# Nanobody substitutions against a VTC domain-containing protein

An arginine sits on a helix beside an acidic loop in our target, a VTC domain-containing protein from Bacteroidota. The binder modelled at this site is a 118-residue nanobody. All structures and binding effects here are computed, and only experiments could confirm them.

Target sequence: MTPNIFFEKIQEEVKLFEPITLAEMEGVKLMDRMDVKYLIPVNLLPNILADAKQYYKLLEIENQRICPYQTLYYDTEDLRLYHQHQVGKQNRYKVRSRNYVGSNLQFFEVKFKNNHGRTIKKRIKTNGINEPYLHDESSAFLSKISPLEPENLQGVMWVNYSRLTLVSKQSPERLTIDLELTFKNDSKEVQYAQIAIAEIKQEKVGASPILDILKKYQLKSGSISKYCFGIISLFEGVKQNNFKKHLKRISKTLHQYESFTANAIA

Starting nanobody: EVQLVESGGGVVQPGGSLRLSCAASGFTFSKAGMAWYRQAAGIERELIASIFSSGEELYVDSVKGRFTISRDNSENTMYLQMNSLRAEDTGLYYCARLNYRENNPPYWGQGTLVTVSS

Folding the sequences together gives this model.
Amino acid sequence: MTPNIFFEKIQEEVKLFEPITLAEMEGVKLMDRMDVKYLIPVNLLPNILADAKQYYKLLEIENQRICPYQTLYYDTEDLRLYHQHQVGKQNRYKVRSRNYVGSNLQFFEVKFKNNHGRTIKKRIKTNGINEPYLHDESSAFLSKISPLEPENLQGVMWVNYSRLTLVSKQSPERLTIDLELTFKNDSKEVQYAQIAIAEIKQEKVGASPILDILKKYQLKSGSISKYCFGIISLFEGVKQNNFKKHLKRISKTLHQYESFTANAIA
Amino acid sequence: EVQLVESGGGVVQPGGSLRLSCAASGFTFSKAGMAWYRQAAGIERELIASIFSSGEELYVDSVKGRFTISRDNSENTMYLQMNSLRAEDTGLYYCARLNYRENNPPYWGQGTLVTVSS
């Protein structure tokens, strides 16, 4: 029951986009931005991409348009950062190291969501991703930009996925679509190949072709973060009540995809 | 052999106060995050307050300003001070240990019943 047939169609659609290089993208940085997330059934992605190609360029790195990412999230032994997200605490952090596999670039990243709903990301380039503890350079960086104590953080979960990055031809807007979500820790691994998570990043809220396209396919904004979804998927007994609505939407999407795939293949 | 024993529940009028206790054993209490969960009839358990090894306290909106979580690491005990109690606070209250390294369900005590009624 793998969605391999839609991944092939997605590969075909991404070839039809005008490319943009990493260097060209660095000229369009969104430091203080508004983020909107969507949960997308993978069977709809070929159609969404077909509709989007006239409005967006697609990032290409070393001849790859679907780029693998490996991300290690850090948290305390008692998952304090996760629980801050679970209760909706304002002024909360996510801490991670990421390998951009295609370009062999590694970064240590800190995402901060302030009390106005804005996400601020700061990062440094690193040599490798350390487990279970942070490198000295990452520790120094974290201490400089946050109240977190680096010695209390350990790698807790890998989040791996393949990413499409789309950049608007007309406005400072970036869209990412993450496929083949895989969560793993020391004891187990879970993959969700039937869904994708899209994130739209804009400097200010406004009209956007991708929002109109998503509305055409009756997709509504709102999704759980990959970090929270991964923790819930890998660890039994963690609090998830405040994510119940998003988890129901994910469950419905998985069920609808299985029903659609069964009809299409039979 | 983790053991968690809740106590301090009872019957109280709306607007009243109760203090719950959780006695813990079988692990290094000072290094563990701890939490209180509540279960009302017909509803799944919900986390209502957490206190981490750092001392940080987190609350859900429905109890903020009314409930205070605390810990005494020398007595291996966690507390929940509940003030301004309401009828919707009625339920079975459980303490739990927060620790991702064991990758197991949280350990639960038997719970302590809190009834808020006039």
């Amino acid at each position: 029951m793998t969605p391999n047939i839609f991944f092939e169609k997605i590969q075909e659609e991404v070839k039809l986009f005008e490319p943009i290089t990493l260097a060209e993208m660095e000229g369009v940085k969104l430091m203080d931005r508004m983020d909107v997330k969507y949960l997308i059934p993978v069977n709809l992605l070929p159609n969404i991409l077909a509709d989007a190609k006239q409005y967006y360029k697609l990032l290409e790195i070393e001849n790859q348009r679907i780029c693998p990412y490996q991300t290690l999230y850090y948290d305390t032994e008692d998952l304090r950062l996760y629980h801050q997200h679970q209760v909706g605490k304002q002024n909360r952090y996510k801490v991670r190291s990421r390998n951009y596999v295609g370009s062999n670039l590694q970064f240590f990243e800190v995402k901060f969501k302030n009390n106005h709903g804005r996400t601020i990301k700061k990062r440094i380039k690193t040599n490798g991703i350390n487990e279970p503890y942070l490198h000295d350079e990452s520790s120094a960086f974290l201490s400089k930009i946050s109240p977190l104590e680096p010695e209390n953080l350990q790698g807790v979960m890998w989040v791996n996925y393949s990413r499409l990055t789309l950049v608007s031809k007309q406005s400072p807007e970036r869209l990412t679509i993450d496929l083949e979500l895989t969560f793993k820790n020391d004891s187990k691994e879970v993959q969700y190949a039937q869904i994708a998570i899209a994130e739209i990043k804009q400097e200010k809220v406004g009209a956007s072709p991708i929002l109109d396209i998503l509305k055409k396919y009756q997709l509504k904004s709102g999704s759980i973060s990959k970090y929270c979804f991964g923790i819930i998927s890998l660890f039994e007994g963690v609090k998830q009540n405040n994510f119940k609505k998003h988890l129901k939407r994910i469950s419905k999407t998985l069920h609808q995809y299985e029903s659609f795939t069964a009809n299409a293949i039979a | 052999e983790v053991q968690l024993v809740e106590s301090g529940g009872g019957v109280v009028q709306p607007g009243g106060s109760l203090r719950l206790s959780c006695a813990a054993s079988g692990f290094t209490f000072s290094k563990a995050g701890m939490a209180w969960y509540r279960q009302a009839a017909g509803i799944e358990r919900e986390l209502i307050a957490s206190i981490f090894s750092s001392g940080e306290e987190l609350y859900v909106d429905s109890v903020k300003g009314r409930f205070t979580i605390s810990r005494d690491n020398s007595e291996n005990t966690m507390y929940l001070q509940m003030n301004s109690l309401r009828a919707e606070d009625t339920g079975l209250y459980y303490c739990a240990r927060l620790n991702y390294r064991e990758n197991n369900p949280p350990y639960w005590g038997q719970g302590t019943l809190v009834t808020v009624s006039s």

Numbering runs sequentially along each chain, without an antibody scheme. Each candidate is made from, and compared with, the template, meaning the best design so far.

## F52K

What happens when lysine replaces Phe52 in the binder's CDR2?

F52K is expected to hurt badly. The phenyl ring rests against target Asp78, Arg80 and His83, whereas the lysine candidate cannot be placed reliably. Losing that packing while bringing a positive charge near Arg80 is a plausible cause.

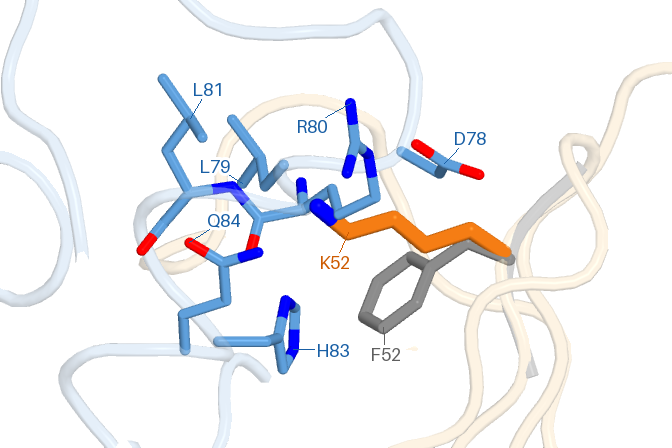
F52K is overlaid on the template's pose near target Asp78, Arg80 and His83, with the old side chain gray, the new one orange and target residues blue. The close-ups each come from a single predicted structure, whose polar contacts are dashed; some don't hold up in repeat predictions, and the text doesn't count them.

## G33H

How does histidine fare in place of the binder's Gly33, in CDR1?

G33H is expected to give a much weaker binder. The glycine backbone hydrogen-bonds to target Asp78, and with histidine no dependable binding arrangement emerges. There is probably little room for a side chain here.

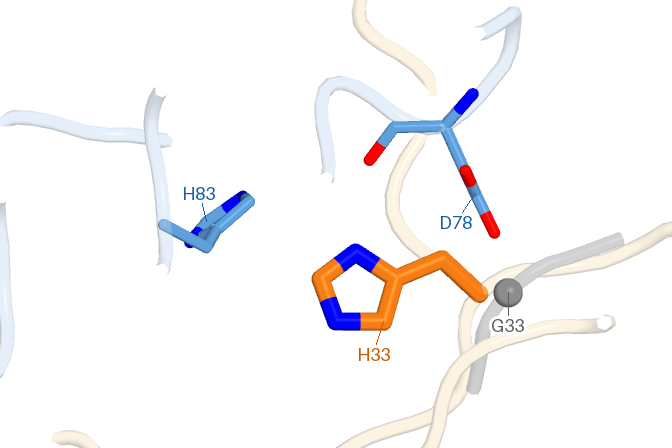
G33H is shown beside target Asp78 and His83.

## S50H

What does histidine do in place of the binder's Ser50, in CDR2?

S50H is expected to help, and it enters the template. Serine only grazes target His83, while histidine lightly touches both Asp78 and His83. The nanobody shifts, gaining a salt bridge from its Arg97 to target Glu77 and packing from its Tyr100 onto Asp78, but losing the Gly33 hydrogen bond. The benefit may lie in this repositioning.

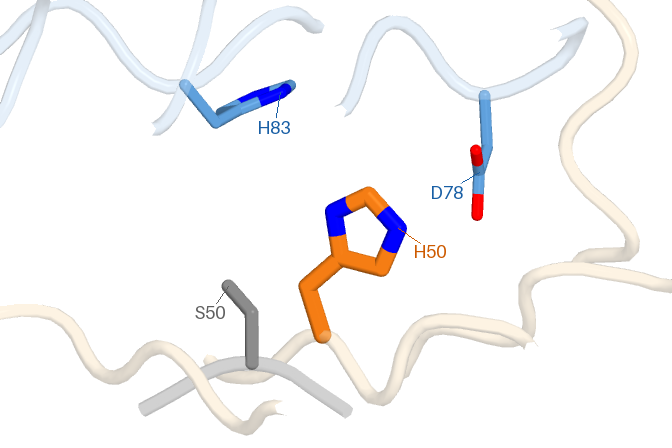
S50H appears with target Asp78 and His83.

## P105K

What follows if Pro105 in the binder's CDR3 becomes lysine?

The P105K candidate is expected to be a stronger binder and becomes the template. Both residues lie against target Glu236. Elsewhere, binder Tyr100 gains a hydrogen bond to the Glu236 backbone and binder Asn104 gains one to target Asn185, although the Arg97 salt bridge goes. Lysine makes no salt bridge itself, so a freer loop or longer-range attraction may be responsible.

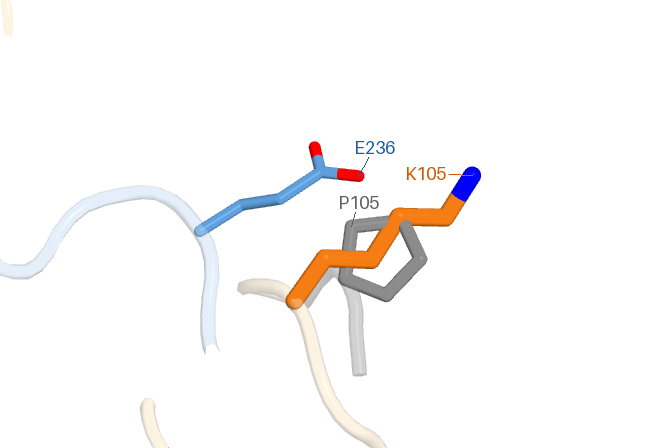
P105K is drawn next to target Glu236.

## S53T and R101A

How does the binder respond to threonine at CDR2 position 53 plus alanine at CDR3 position 101?

Together, S53T and R101A are expected to hurt. Threonine keeps serine's backbone hydrogen bond to target Asp78. Arg101 hydrogen-bonds to target Gln154 and forms a salt bridge with Asp186, whereas alanine merely touches target Glu77. Those lost polar contacts are the likelier cause, but neither substitution is tested alone.

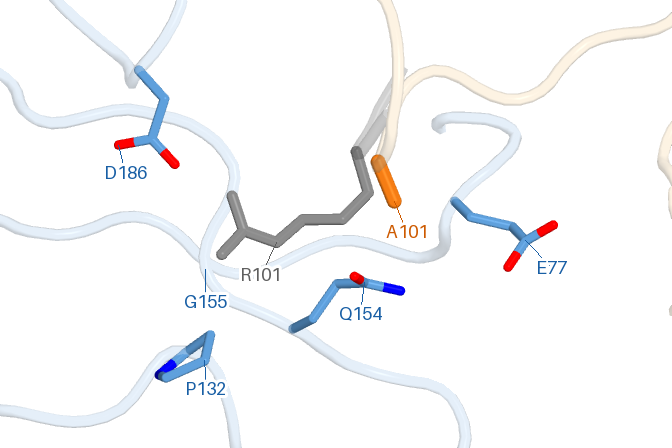
R101A is shown among target Glu77, Gln154 and Asp186.

## E56Y and L58Y

What if tyrosines replace both Glu56 and Leu58 in the binder's CDR2?

A far weaker binder is expected from E56Y with L58Y. In the template, Glu56 pairs with target Arg80 and hydrogen-bonds to Gln84, while Leu58 leans on target His83. The candidate yields no trustworthy model of the complex. Lost charge, added bulk or both could explain this.

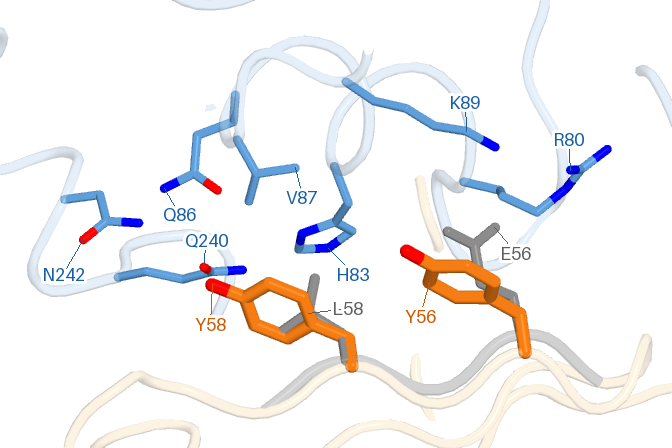
E56Y and L58Y are superimposed on the template's pose near target Arg80, His83, Val87 and Lys89.

## F52Y

Does adding a hydroxyl to the binder's Phe52 matter?

F52Y is expected to hurt, so the template stands. Tyrosine still meets target Asp78 and Arg80 but loses His83. Binder Ser53 also loses its backbone hydrogen bond to Asp78, and binder Ser54 its contact with Arg80, suggesting that the hydroxyl unsettles CDR2.

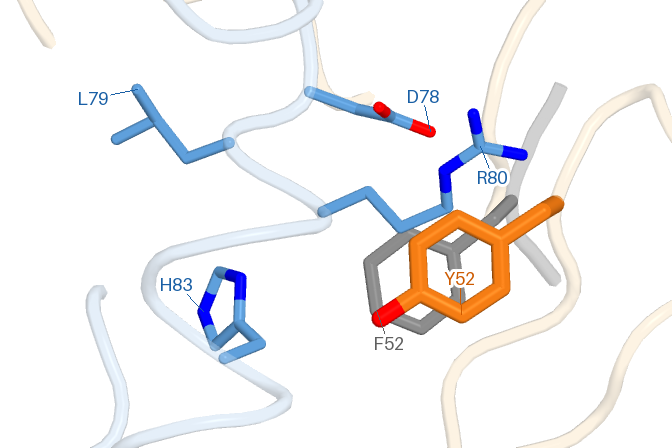
F52Y is pictured with target Asp78, Leu79, Arg80 and His83.

## F52Y and S54D

What if that tyrosine comes with aspartate at nearby binder position 54?

F52Y with S54D is expected to help, and both are carried forward. Tyr52 again contacts target Asp78 and Arg80 without His83. Where Ser54 simply touches Arg80, however, Asp54 forms a salt bridge, joining binder Glu56 around that positive charge. Since F52Y alone is unfavorable, the gain points to the aspartate, at least alongside Tyr52.

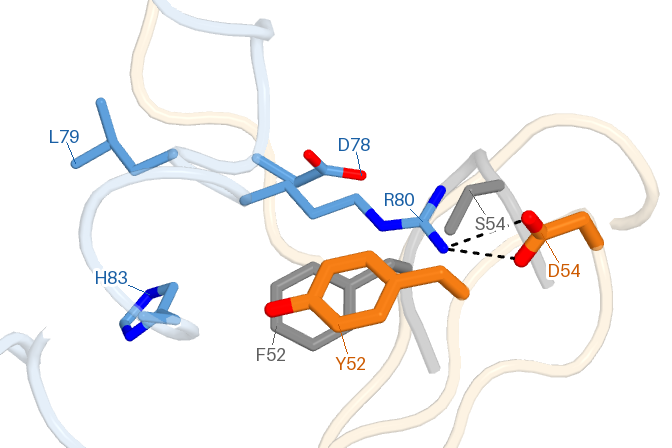
F52Y and S54D appear beside target Asp78, Leu79, Arg80 and His83.

## L98R

How does arginine suit the binder's CDR3 position 98, near the target's acidic loop?

L98R is expected to make a weaker binder. Leucine rests on target Asp78; arginine keeps that contact, reaches Leu79 and hydrogen-bonds to the backbone of target Glu236. Yet binder Tyr100 loses its hydrogen bonds to target His83 and the Gly237 backbone. Disturbing this neighbor may cost more than the new contacts repay.

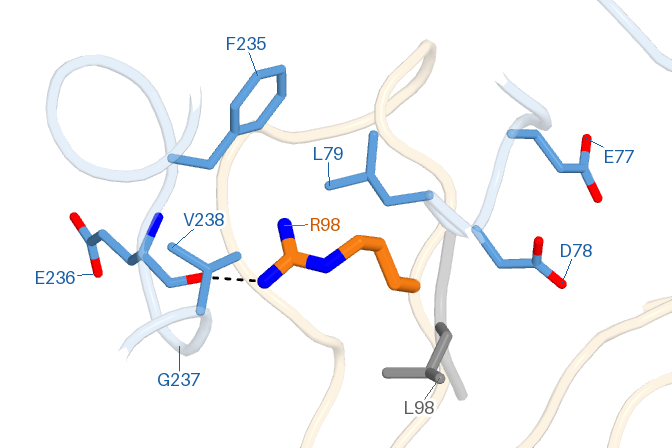
L98R is shown among target Asp78, Leu79, Glu236 and Gly237.

## D54R

What comes of reversing the charge at binder position 54?

D54R is expected to hurt greatly. The aspartate's salt bridge to target Arg80 gives way to one between the new arginine and target Glu149, and binder Glu56 loses packing against target Arg80 and Lys89. The new pairing apparently cannot make up for removing an acidic partner from Arg80.

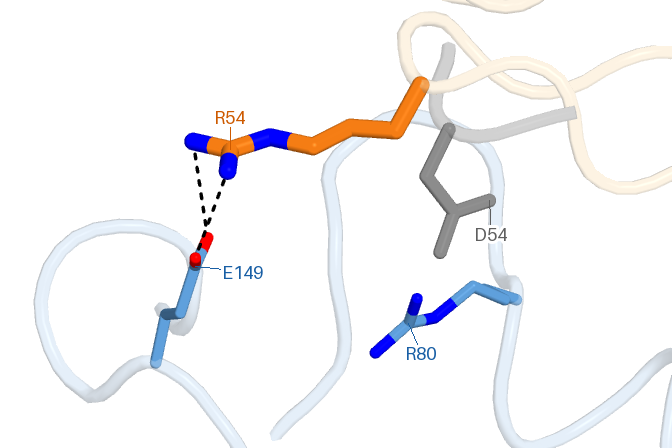
D54R is drawn with target Arg80 and Glu149.

## D54W and R101H

How does a binder with tryptophan at 54 and histidine at 101 compare?

With D54W and R101H, the candidate is expected to be a much weaker binder. Tryptophan spreads over target Asp78, Leu79, Arg80 and His83 but gives up the salt bridge. Arg101 hydrogen-bonds to the target's Asp75 backbone, whereas histidine bonds to Gln154 and touches Val156. The whole nanobody also shifts. Losing the acid probably contributes, though the two effects cannot be separated.

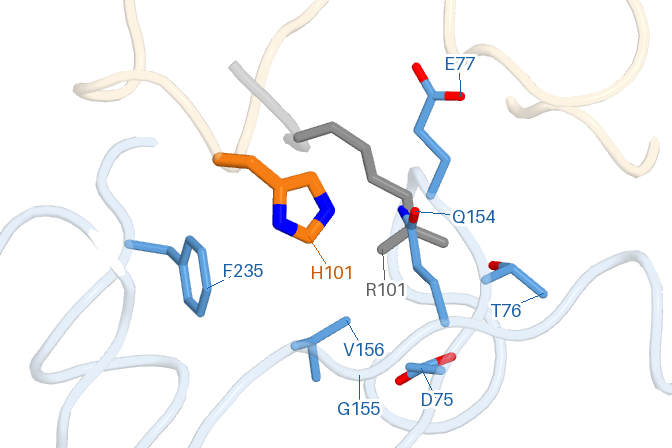
R101H appears near target Asp75, Glu77, Gln154 and Val156.

## Y52L

What happens when leucine replaces the binder's Tyr52?

Y52L is expected to leave binding about the same, and the template keeps tyrosine. Leucine retains the contacts with target Asp78 and Arg80 and adds His83. Binder Ser53 gains hydrogen bonds to Asp78, while binder Glu56 loses its salt bridge to Arg80. These changes seem to cancel, suggesting that an aromatic ring is optional here.

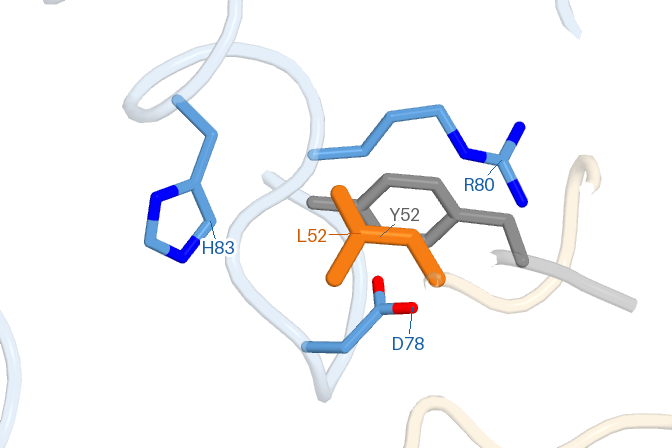
Y52L is pictured against target Asp78, Arg80 and His83.

## G33D

How does aspartate fare in place of the binder's Gly33?

G33D is expected to hurt severely. Glycine only brushes target Asp78, while aspartate presses against it, bringing two negative charges together. Repulsion is likely, and the histidine result suggests that crowding matters too.

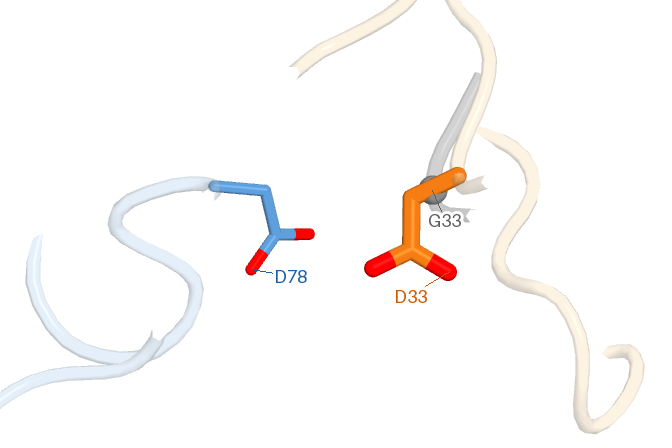
G33D is shown next to target Asp78.

## N104Y

What is the effect of tyrosine in place of Asn104 in the binder's CDR3?

N104Y is expected to produce a far weaker binder. Asparagine hydrogen-bonds to target Asn185 and the Leu234 backbone, pairs backbone to backbone with Glu236, and touches Phe235. Tyrosine keeps only the Phe235 contact, probably because its ring cannot fit where the compact amide does.

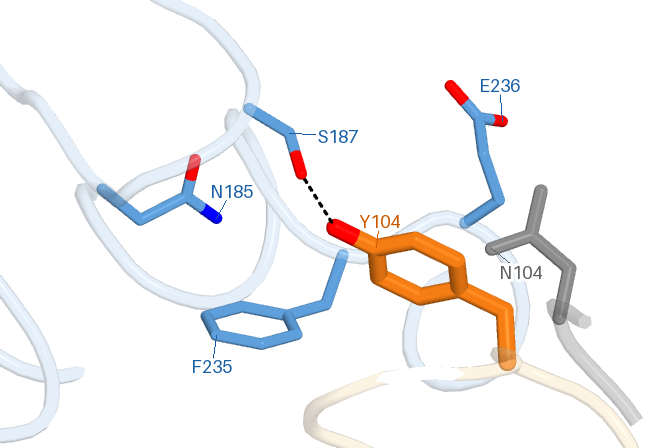
N104Y is shown near target Asn185, Phe235 and Glu236, with the template laid onto the candidate's pose.

## The overall best design

The best candidate carries S50H, F52Y, S54D and P105K. It is expected to be a much stronger binder than the start, and its interface is modelled with confidence.

Final sequence: EVQLVESGGGVVQPGGSLRLSCAASGFTFSKAGMAWYRQAAGIERELIAHIYSDGEELYVDSVKGRFTISRDNSENTMYLQMNSLRAEDTGLYYCARLNYRENNKPYWGQGTLVTVSS

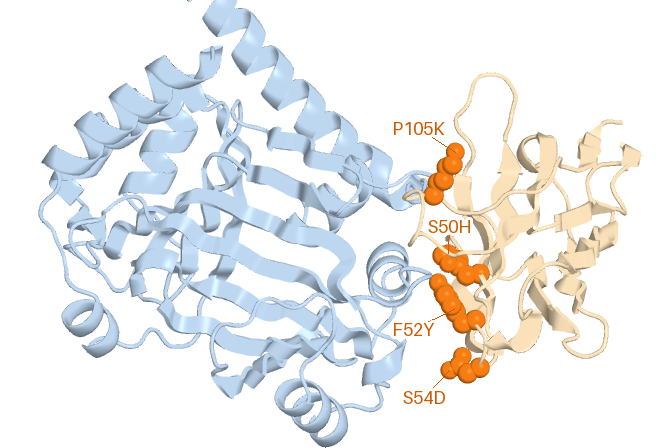
The whole final complex has the target in pale blue, the binder in pale orange and side chains that differ from the start as orange spheres.

## What this target wants from a binder

In the binder's CDR2, the predictions favor acids at 54 and 56 around target Arg80, with Glu56 also reaching target Lys89. Binder position 52 suits an uncharged packing residue: phenylalanine is preferred to tyrosine alongside Ser54, and leucine matches tyrosine alongside Asp54. Histidine is favored over serine at 50, where it joins binder Leu58 against target His83.

In CDR3, the favored designs keep Tyr100 lodged between the target loops bearing Glu77 and Phe235. Leu98 supplies nearby packing, Arg101 and Asn104 supply hydrogen bonds, and lysine is preferred to proline at 105. In CDR1, position 33 is best left as glycine.

The predictions disfavor positive charge at binder positions 52, 54 and 98, and tyrosine at 104 or at 56 and 58 together. Here, a new contact is worth judging alongside the existing ones it displaces.